Scientist: The target is an SH3 domain-containing protein from Pseudomonas, possibly just one domain of it.

Target sequence: MYLRASLLCLWLFSGVSQAAVSVNCSALAEKLSGTVPEFHPSVQGKVIGTGRLHFHEAPDEACANKKIFVIPGDSLTVYSSLEDESWLEVNFIAKDGEDYTGWVKADRVEIGKPYGAPPEDADDEAPVEDAQ

Starting minibinder: GVRAGSKLRREGDDFLIEIPIILEFRGREMIMEIQLLRKKGKIYRRLYLTKEQKKLLEEHPEVREEIRKHIEKVLKKNGLDVEEVKPYIDLN

A model of the two together, with the target as the first chain:
């Protein structure tokens, strides 16, 4: 006489806790330095749209600086663009003479004229820098 | 007046510093840039000036001197040796 065993043992839940991947903003910014498409010469930019445009330490939503922003009509220097053109690396010179460098969303910046004429060689022995 | 910004990139003993400059002169705002590069022990300079801006600086040594002083301040703020680059920031 055999009793049917219908015990289903569903034990051993191996919970593998995966740590969320966080963005290291300073490492990302340093990695991108000198590796993204650059404007040569730098170009003028103007902040457009509405509201404050916050600077980011790196071109990532998680890297916003809550304290550094510009407003529509502010003038920027534009150095670089991500290859997909979603972010620009810029400088802002405030009226008090302090300056700030960082990343901003490209759709909030109207790209203007390049600075000056194309570079003349300096009054010394100067190579032409490519891509810069 | 004069205002200046900077972006510094260092790699070992080499550096590139890009210095945007806003000049207000006689009610006009002018934007120019100087770049200084040290590569393998040599200093190189690139000036981004319009023809009008170049003429203005030639005619107005006091403006050149004011710009030079702001460039020096920016260099010091970035920890660069002003004496090493002094011949390149006279804007002559």
């Amino acid at each position: 006489m055999y009793l049917r065993a219908s015990l289903l043992c569903l034990w051993l839940f191996s919970g593998v806790s995966q740590a969320a991947v966080s963005v290291n903003c300073s490492a990302l910014a340093e990695k991108l330095s000198g590796t993204v498409p650059e404007f040569h010469p730098s170009v003028q930019g103007k902040v457009i749209g509405t509201g404050r445009l916050h600077f980011h330490e790196a071109p990532d939503e998680a890297c916003a600086n809550k304290k550094i922003f510009v407003i529509p009509g502010d003038s920027l220097t534009v150095y670089s663009s991500l290859e997909d053109e979603s972010w620009l690396e810029v400088n802002f010179i405030a009226k008090d003479g302090e300056d700030y460098t960082g990343w901003v969303k490209a759709d909030r910046v109207e790209i203007g004229k390049p600075y000056g004429a194309p570079p003349e060689d300096a009054d010394d022995e100067a190579p032409v820098e490519d891509a810069q | 007046g004069v205002r200046a910004g900077s972006k510094l990139r260092r790699e070992g003993d080499d550096f590139l510093i890009e210095i945007p400059i806003i000049l207000e002169f006689r009610g006009r705002e002018m934007i120019m840039e100087i770049q200084l590069l040290r590569k393998k022990g040599k200093i190189y300079r690139r000036l981004y000036l319009t023809k009008e801006q170049k003429k203005l600086l030639e005619e107005h040594p006091e403006v050149r001197e004011e710009i030079r002083k702001h460039i020096e301040k920016v260099l010091k703020k970035n920890g660069l040796d002003v004496e090493e680059v002094k011949p390149y920031i006279d804007l002559n």

Colleague: All structures and binding changes here come from a model's prediction of each interface, not from measurement.

Scientist: What happens with methionine in place of Leu16 and methionine in place of Ile22, both in the binder's third strand?

Colleague: The pair is predicted to be tolerated, and the starting design remains the parent sequence. Leu16 has no stable contact, and Met16 only grazes the target's His40. Met22 loses the packing Ile22 has against the target's Ile93, so that contact may be dispensable.

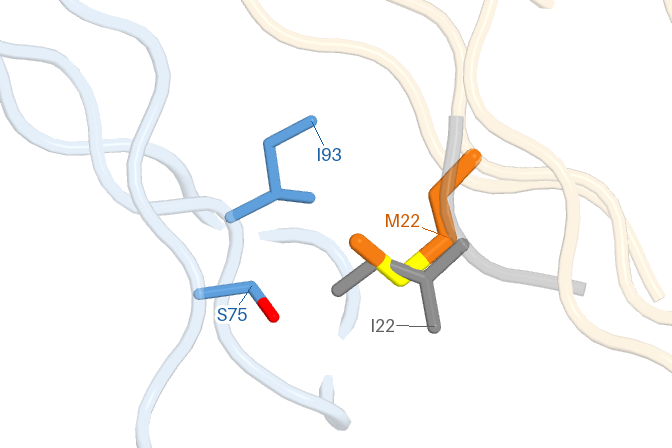
Methionine in place of Ile22 near Ser75 and Ile93, with the old side chain gray, the new one orange and target residues blue. These views use one predicted model apiece and draw its polar contacts as dashes; the discussion ignores those that don't recur across predictions.

Scientist: And tyrosine in place of Leu16, with glutamate in place of Ile31 in the fourth strand?

Colleague: This variant is predicted to bind far worse, and the model cannot place it reliably. Ile31 rests against the target's Tyr115, so a charge there may spoil a hydrophobic contact, though Tyr16 could also be responsible.

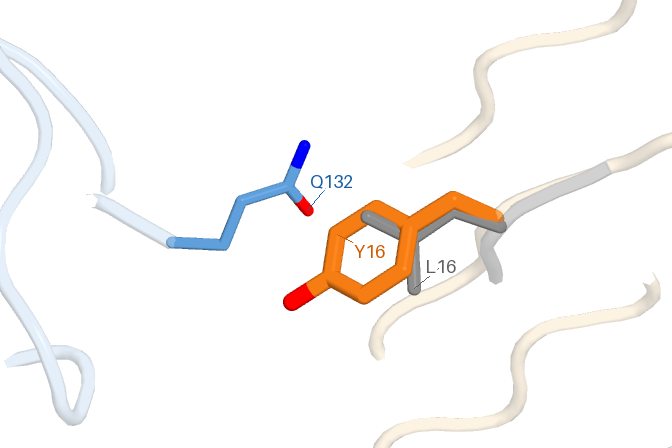
Tyrosine in place of Leu16, overlaid on the parent's pose, with the target's Gln132.

Scientist: What about glutamate in place of Ala4 in the first strand, and phenylalanine in place of Tyr88 in the third helix?

Colleague: It comes out far behind in the prediction, with no dependable binding arrangement. Ala4 lies close to the target's Ile93, Gly97 and Asp99, where glutamate might be crowded or repelled. Tyr88 has no lasting target contact.

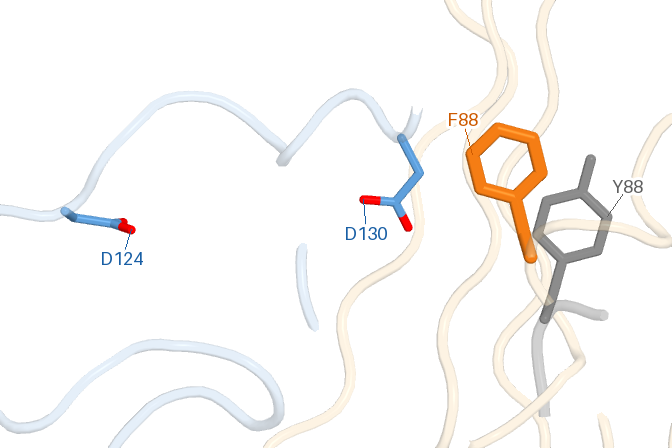
Phenylalanine in place of Tyr88, with the target's Asp124 and Asp130.

Scientist: Suppose we put methionine in place of Arg9 in the second strand, and glutamine in place of Lys77 in the second helix?

Colleague: That is predicted to be very damaging, leaving the docking uncertain. In the parent sequence, Arg9 forms a salt bridge with the target's Glu38, and Lys77 with its Glu98 and Asp99. Neutral side chains cannot keep those bridges, and either loss could matter.

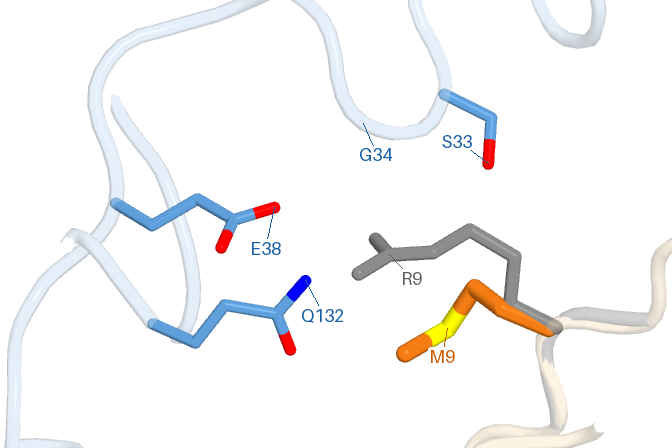
Methionine in place of Arg9, overlaid on the parent's pose, with the target's Ser33, Gly34 and Glu38.

Scientist: How about glutamine in place of Ser6, in a loop, again with phenylalanine in place of Tyr88?

Colleague: It is a poorer predicted binder, so the parent sequence stays. Gln6 keeps backbone hydrogen bonds to the target's Asp99 and Thr101 and adds contact with Asp99, but loses the bond to Asn91. The loop may prefer a small residue, although Phe88, still away from the target, could contribute.

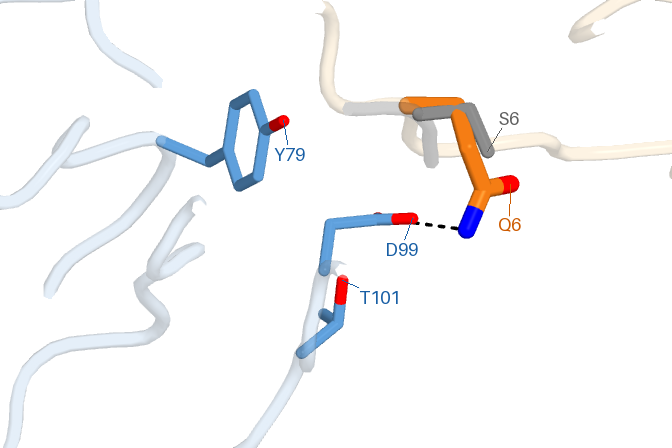
Glutamine in place of Ser6, with the target's Tyr79, Asp99 and Thr101.

Scientist: What of phenylalanine in place of Ile31, with tyrosine in place of Lys54 in the first helix?

Colleague: This one is predicted to bind better and becomes the parent sequence. Phe31 keeps the packing on the target's Tyr115, reaches Gln44 and forms a backbone-to-backbone hydrogen bond with Gly116. The binder shifts, bringing its Glu18 near the target's like-charged Glu38. The broad aromatic ring plausibly covers this surface better, since position 54 has no steady contact either way, but neither substitution appears alone.

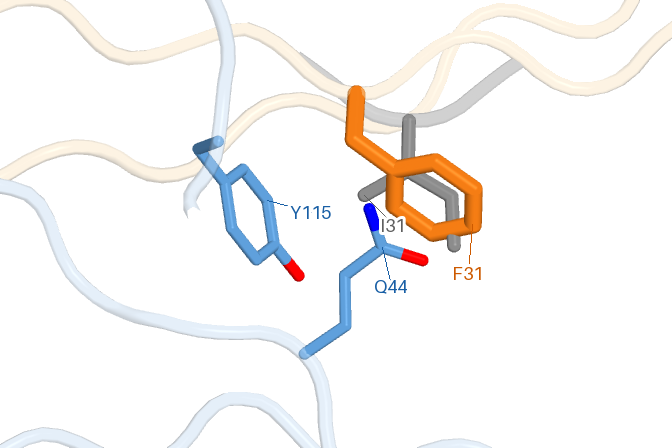
Phenylalanine in place of Ile31, with the target's Gln44 and Tyr115.

Scientist: Then methionine in place of Gly5 in the loop, and tryptophan in place of Lys7 in the second strand?

Colleague: By the model, it is much less likely to bind, and no convincing pose emerges. Lys7 lies against the target's Tyr79 and pairs with Glu38 and Glu89, salt bridges tryptophan cannot make. Gly5 skims the target's Asn91 and Ile93, where methionine might also fit poorly.

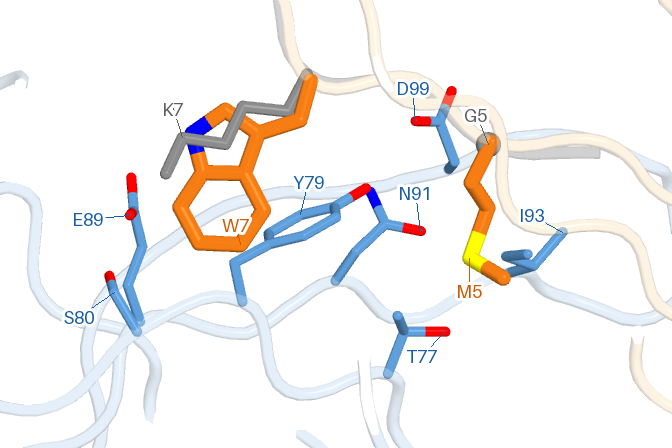
Tryptophan in place of Lys7 and methionine in place of Gly5, overlaid on the parent's pose, with the target's Tyr79, Glu89, Asn91 and Ile93.

Scientist: And glutamate in place of Phe31, with lysine in place of Tyr48 in the fifth strand?

Colleague: Predicted binding is far worse. The binder shifts, and Glu31 hydrogen-bonds to the target's Ser75, giving up Gln44, Tyr115 and Gly116. Lys48 loses the tyrosine's packing on the target's Pro41. Both variants with Glu31 fare badly, suggesting that this patch prefers a nonpolar partner, though each has a second substitution.

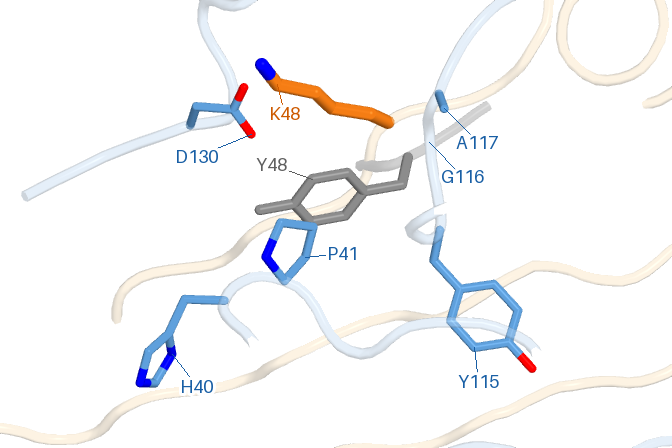
Lysine in place of Tyr48, with the target's Pro41, Tyr115 and Gly116.

Scientist: What about lysine in place of Arg3 in the first strand, plus glutamate in place of Lys77?

Colleague: It falls far behind in the prediction, without a trustworthy pose. Arg3 hydrogen-bonds to the backbone of the target's Ile93 and packs on Ile93 and Lys95, which the shorter lysine may not match. Glu77 would turn a salt bridge with the target's Asp99 into repulsion.

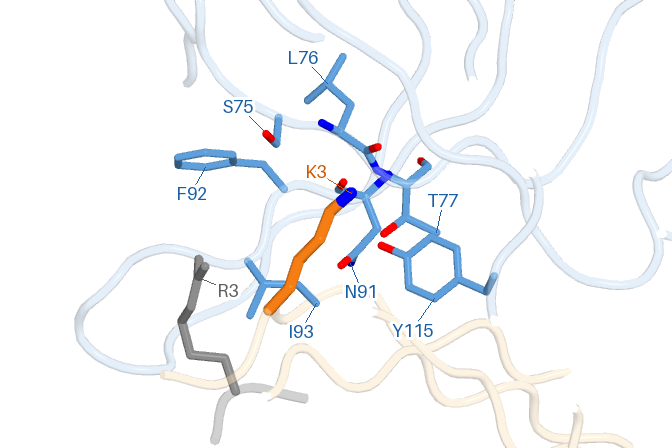
Lysine in place of Arg3, overlaid on the parent's pose, with the target's Asn91, Phe92 and Ile93.

Scientist: What if lysine in place of Arg3 comes instead with asparagine in place of Gly5?

Colleague: Predicted binding is about the same, and the parent sequence stays. Lys3 keeps only the packing on the target's Ile93, while Asn5 adds hydrogen bonds to its Thr77, Tyr79 and Asn91. That points to Glu77 as the previous variant's problem, unless Asn5 is compensating here.

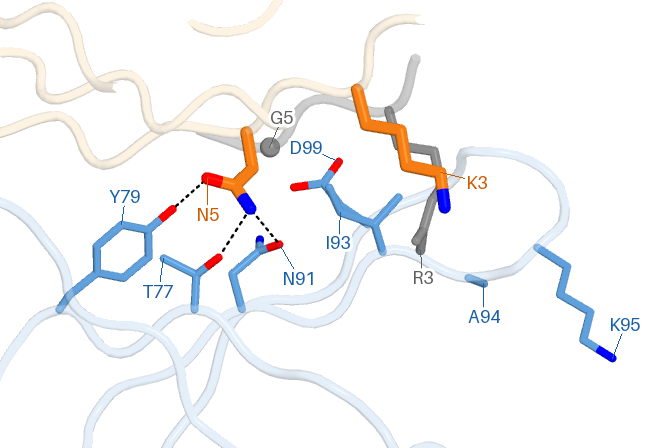
Asparagine in place of Gly5 and lysine in place of Arg3, with the target's Thr77, Tyr79, Asn91 and Ile93.

Scientist: How does it fare with alanine in place of Ile22, and phenylalanine in place of Glu29 in the fourth strand?

Colleague: These are predicted to be tolerated, with no gain to carry forward. Ala22 only brushes the target's Ile93, and Phe29 loses the glutamate's faint contact with the target's Lys95. The binder's Pro20 now packs on Ile93, perhaps covering for the smaller side chain.

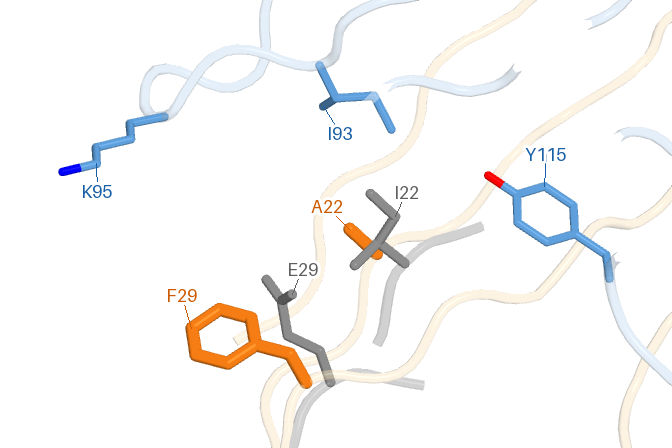
Alanine in place of Ile22 and phenylalanine in place of Glu29, with the target's Ile93 and Lys95.

Scientist: And arginine in place of Glu18 in the third strand, with glutamate in place of Arg45 in the fifth?

Colleague: The pair is predicted to be advantageous, making this the new parent sequence. Where Glu18 faces the like charge of the target's Glu38, Arg18 forms a salt bridge. It also packs on the target's His40 and Tyr79, and hydrogen-bonds to Ser42 and the backbones of Phe39 and Tyr79. Glu45 gives up a salt bridge with the target's Asp130, so the long, positive Arg18 is the likelier source of the gain.

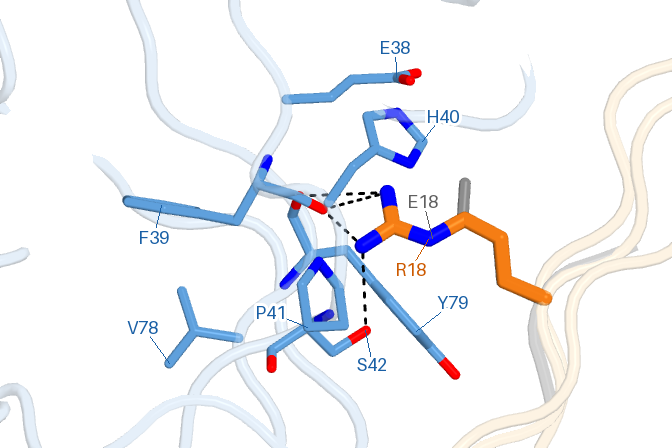
Arginine in place of Glu18, with the target's Glu38, Phe39, His40, Ser42 and Tyr79.

Scientist: What about asparagine in place of Ser6, and valine in place of Glu33 in the fourth strand?

Colleague: That is a much poorer predicted binder. Val33 keeps contact with the target's Tyr115 but loses Pro41 and the hydrogen bonds to Ser42, which its nonpolar side chain cannot make. The backbone at position 6 bonds to the target's Asp99 and Thr101 instead of Tyr79, and the binder's Arg18 loses some contacts. Either substitution could be disrupting this polar network.

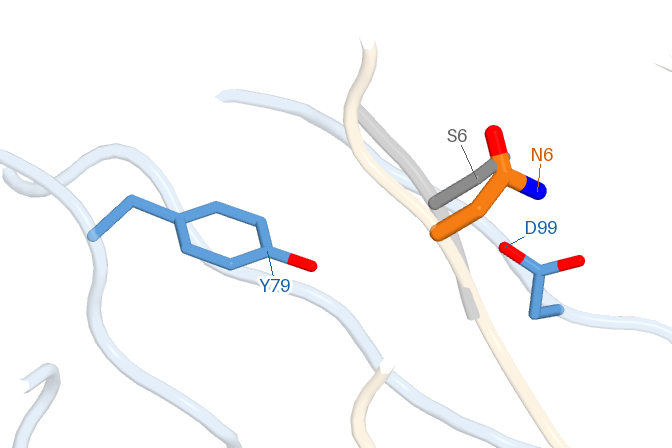
Asparagine in place of Ser6, with the target's Tyr79 and Asp99.

Scientist: Suppose we use tyrosine in place of Phe15 in the third strand, and valine in place of Arg46 in the fifth?

Colleague: It comes out level in the prediction, so neither is kept. Position 15 has no regular target contact with either ring. Val46 loses the arginine's hydrogen bond to the backbone of the target's Ala126, apparently at little cost.

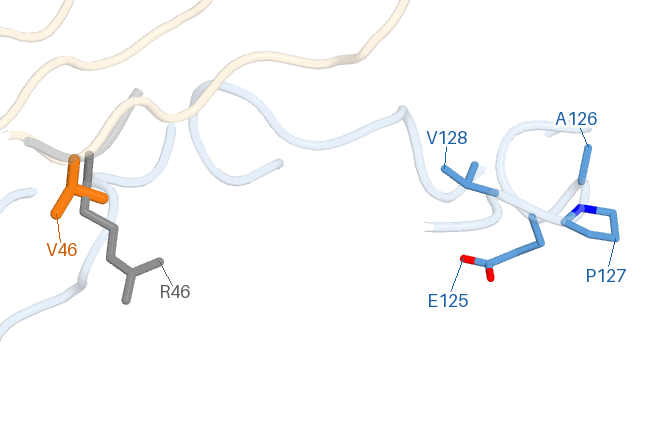
Valine in place of Arg46, with the target's Glu125, Ala126, Pro127 and Val128.

Scientist: And asparagine in place of Lys7, with leucine in place of Tyr48?

Colleague: The model makes this one less likely to bind. Asn7 still touches the target's Tyr79 but loses the salt bridge with Glu89. Leu48 keeps the target's Pro41 and adds Tyr115, yet the binder shifts and its Arg18 loses contacts. The missing charge is a plausible cause, though the leucine may contribute.

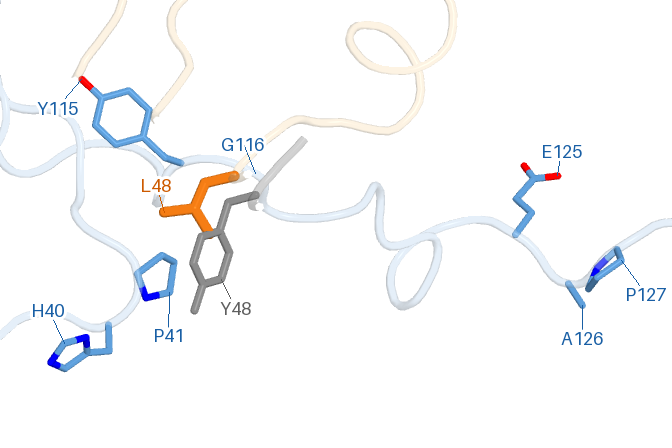
Leucine in place of Tyr48, with the target's Pro41 and Tyr115.

Scientist: What happens with leucine in place of Ile21 and phenylalanine in place of Ile22, side by side in the third strand?

Colleague: They are predicted to be severely damaging. Position 21 still only grazes the target's Tyr115, and Phe22 loses the packing on its Ile93. Variants with methionine or alanine at 22 weaken that contact without penalty, so the contacts do not explain this result.

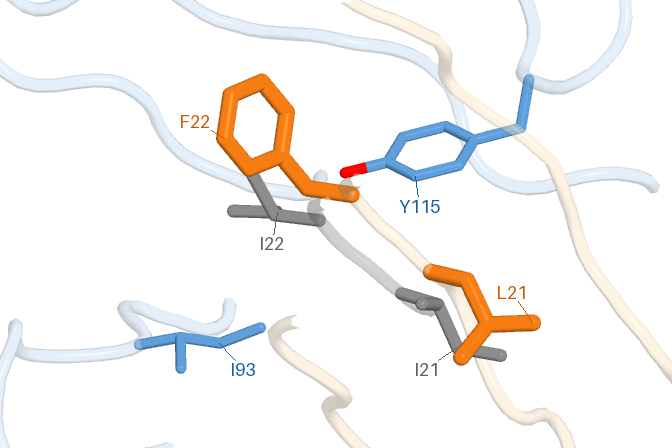
Phenylalanine in place of Ile22 and leucine in place of Ile21, with the target's Ile93 and Tyr115.

Scientist: And valine in place of Met32 in the fourth strand, with tryptophan in place of Arg46?

Colleague: Predicted binding is essentially unchanged, and the parent sequence stays. Val32, like methionine, just brushes the target's Tyr115 and Gly116. Trp46 drops the bond to the target's Ala126, as valine does, again suggesting that it matters little.

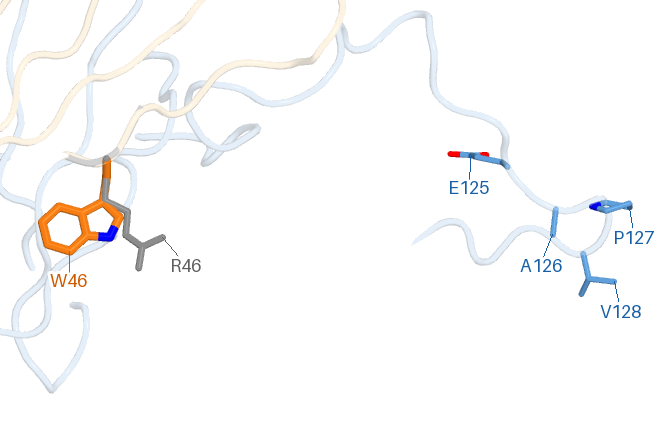
Tryptophan in place of Arg46, with the target's Glu125, Ala126, Pro127 and Val128.

Scientist: Which design is best overall?

Colleague: The one carrying Arg18, Phe31, Glu45 and Tyr54, which is predicted to bind far better than the start, with a confidently modelled interface.

Final sequence: GVRAGSKLRREGDDFLIRIPIILEFRGREMFMEIQLLRKKGKIYERLYLTKEQYKLLEEHPEVREEIRKHIEKVLKKNGLDVEEVKPYIDLN

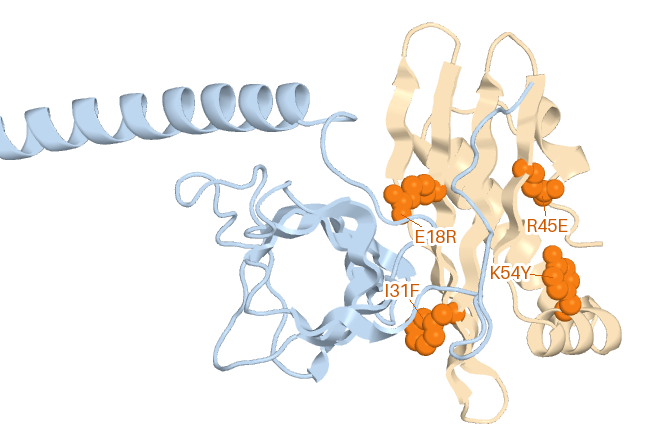
The final complex, with the target pale blue, the binder pale orange and side chains that differ from the start as orange spheres.

Scientist: So what does this target want from a binder?

Colleague: The predictions favor positive side chains facing its acidic residues: the binder's Arg18 and Arg9 at Glu38, Lys7 at Glu89 and Lys77 at Asp99. They favor an aromatic ring at binder position 31 against the target's Gln44 and Tyr115, and keeping Glu33 for the target's Ser42, Tyr48 for its Pro41, and the small Ser6 in the loop. Binder position 46 looks permissive.

Because the substitutions come in pairs, individual roles remain inferences. Still, the predictions argue against removing those positive charges, putting glutamate at binder positions 4, 31 or 77, or combining Leu21 with Phe22.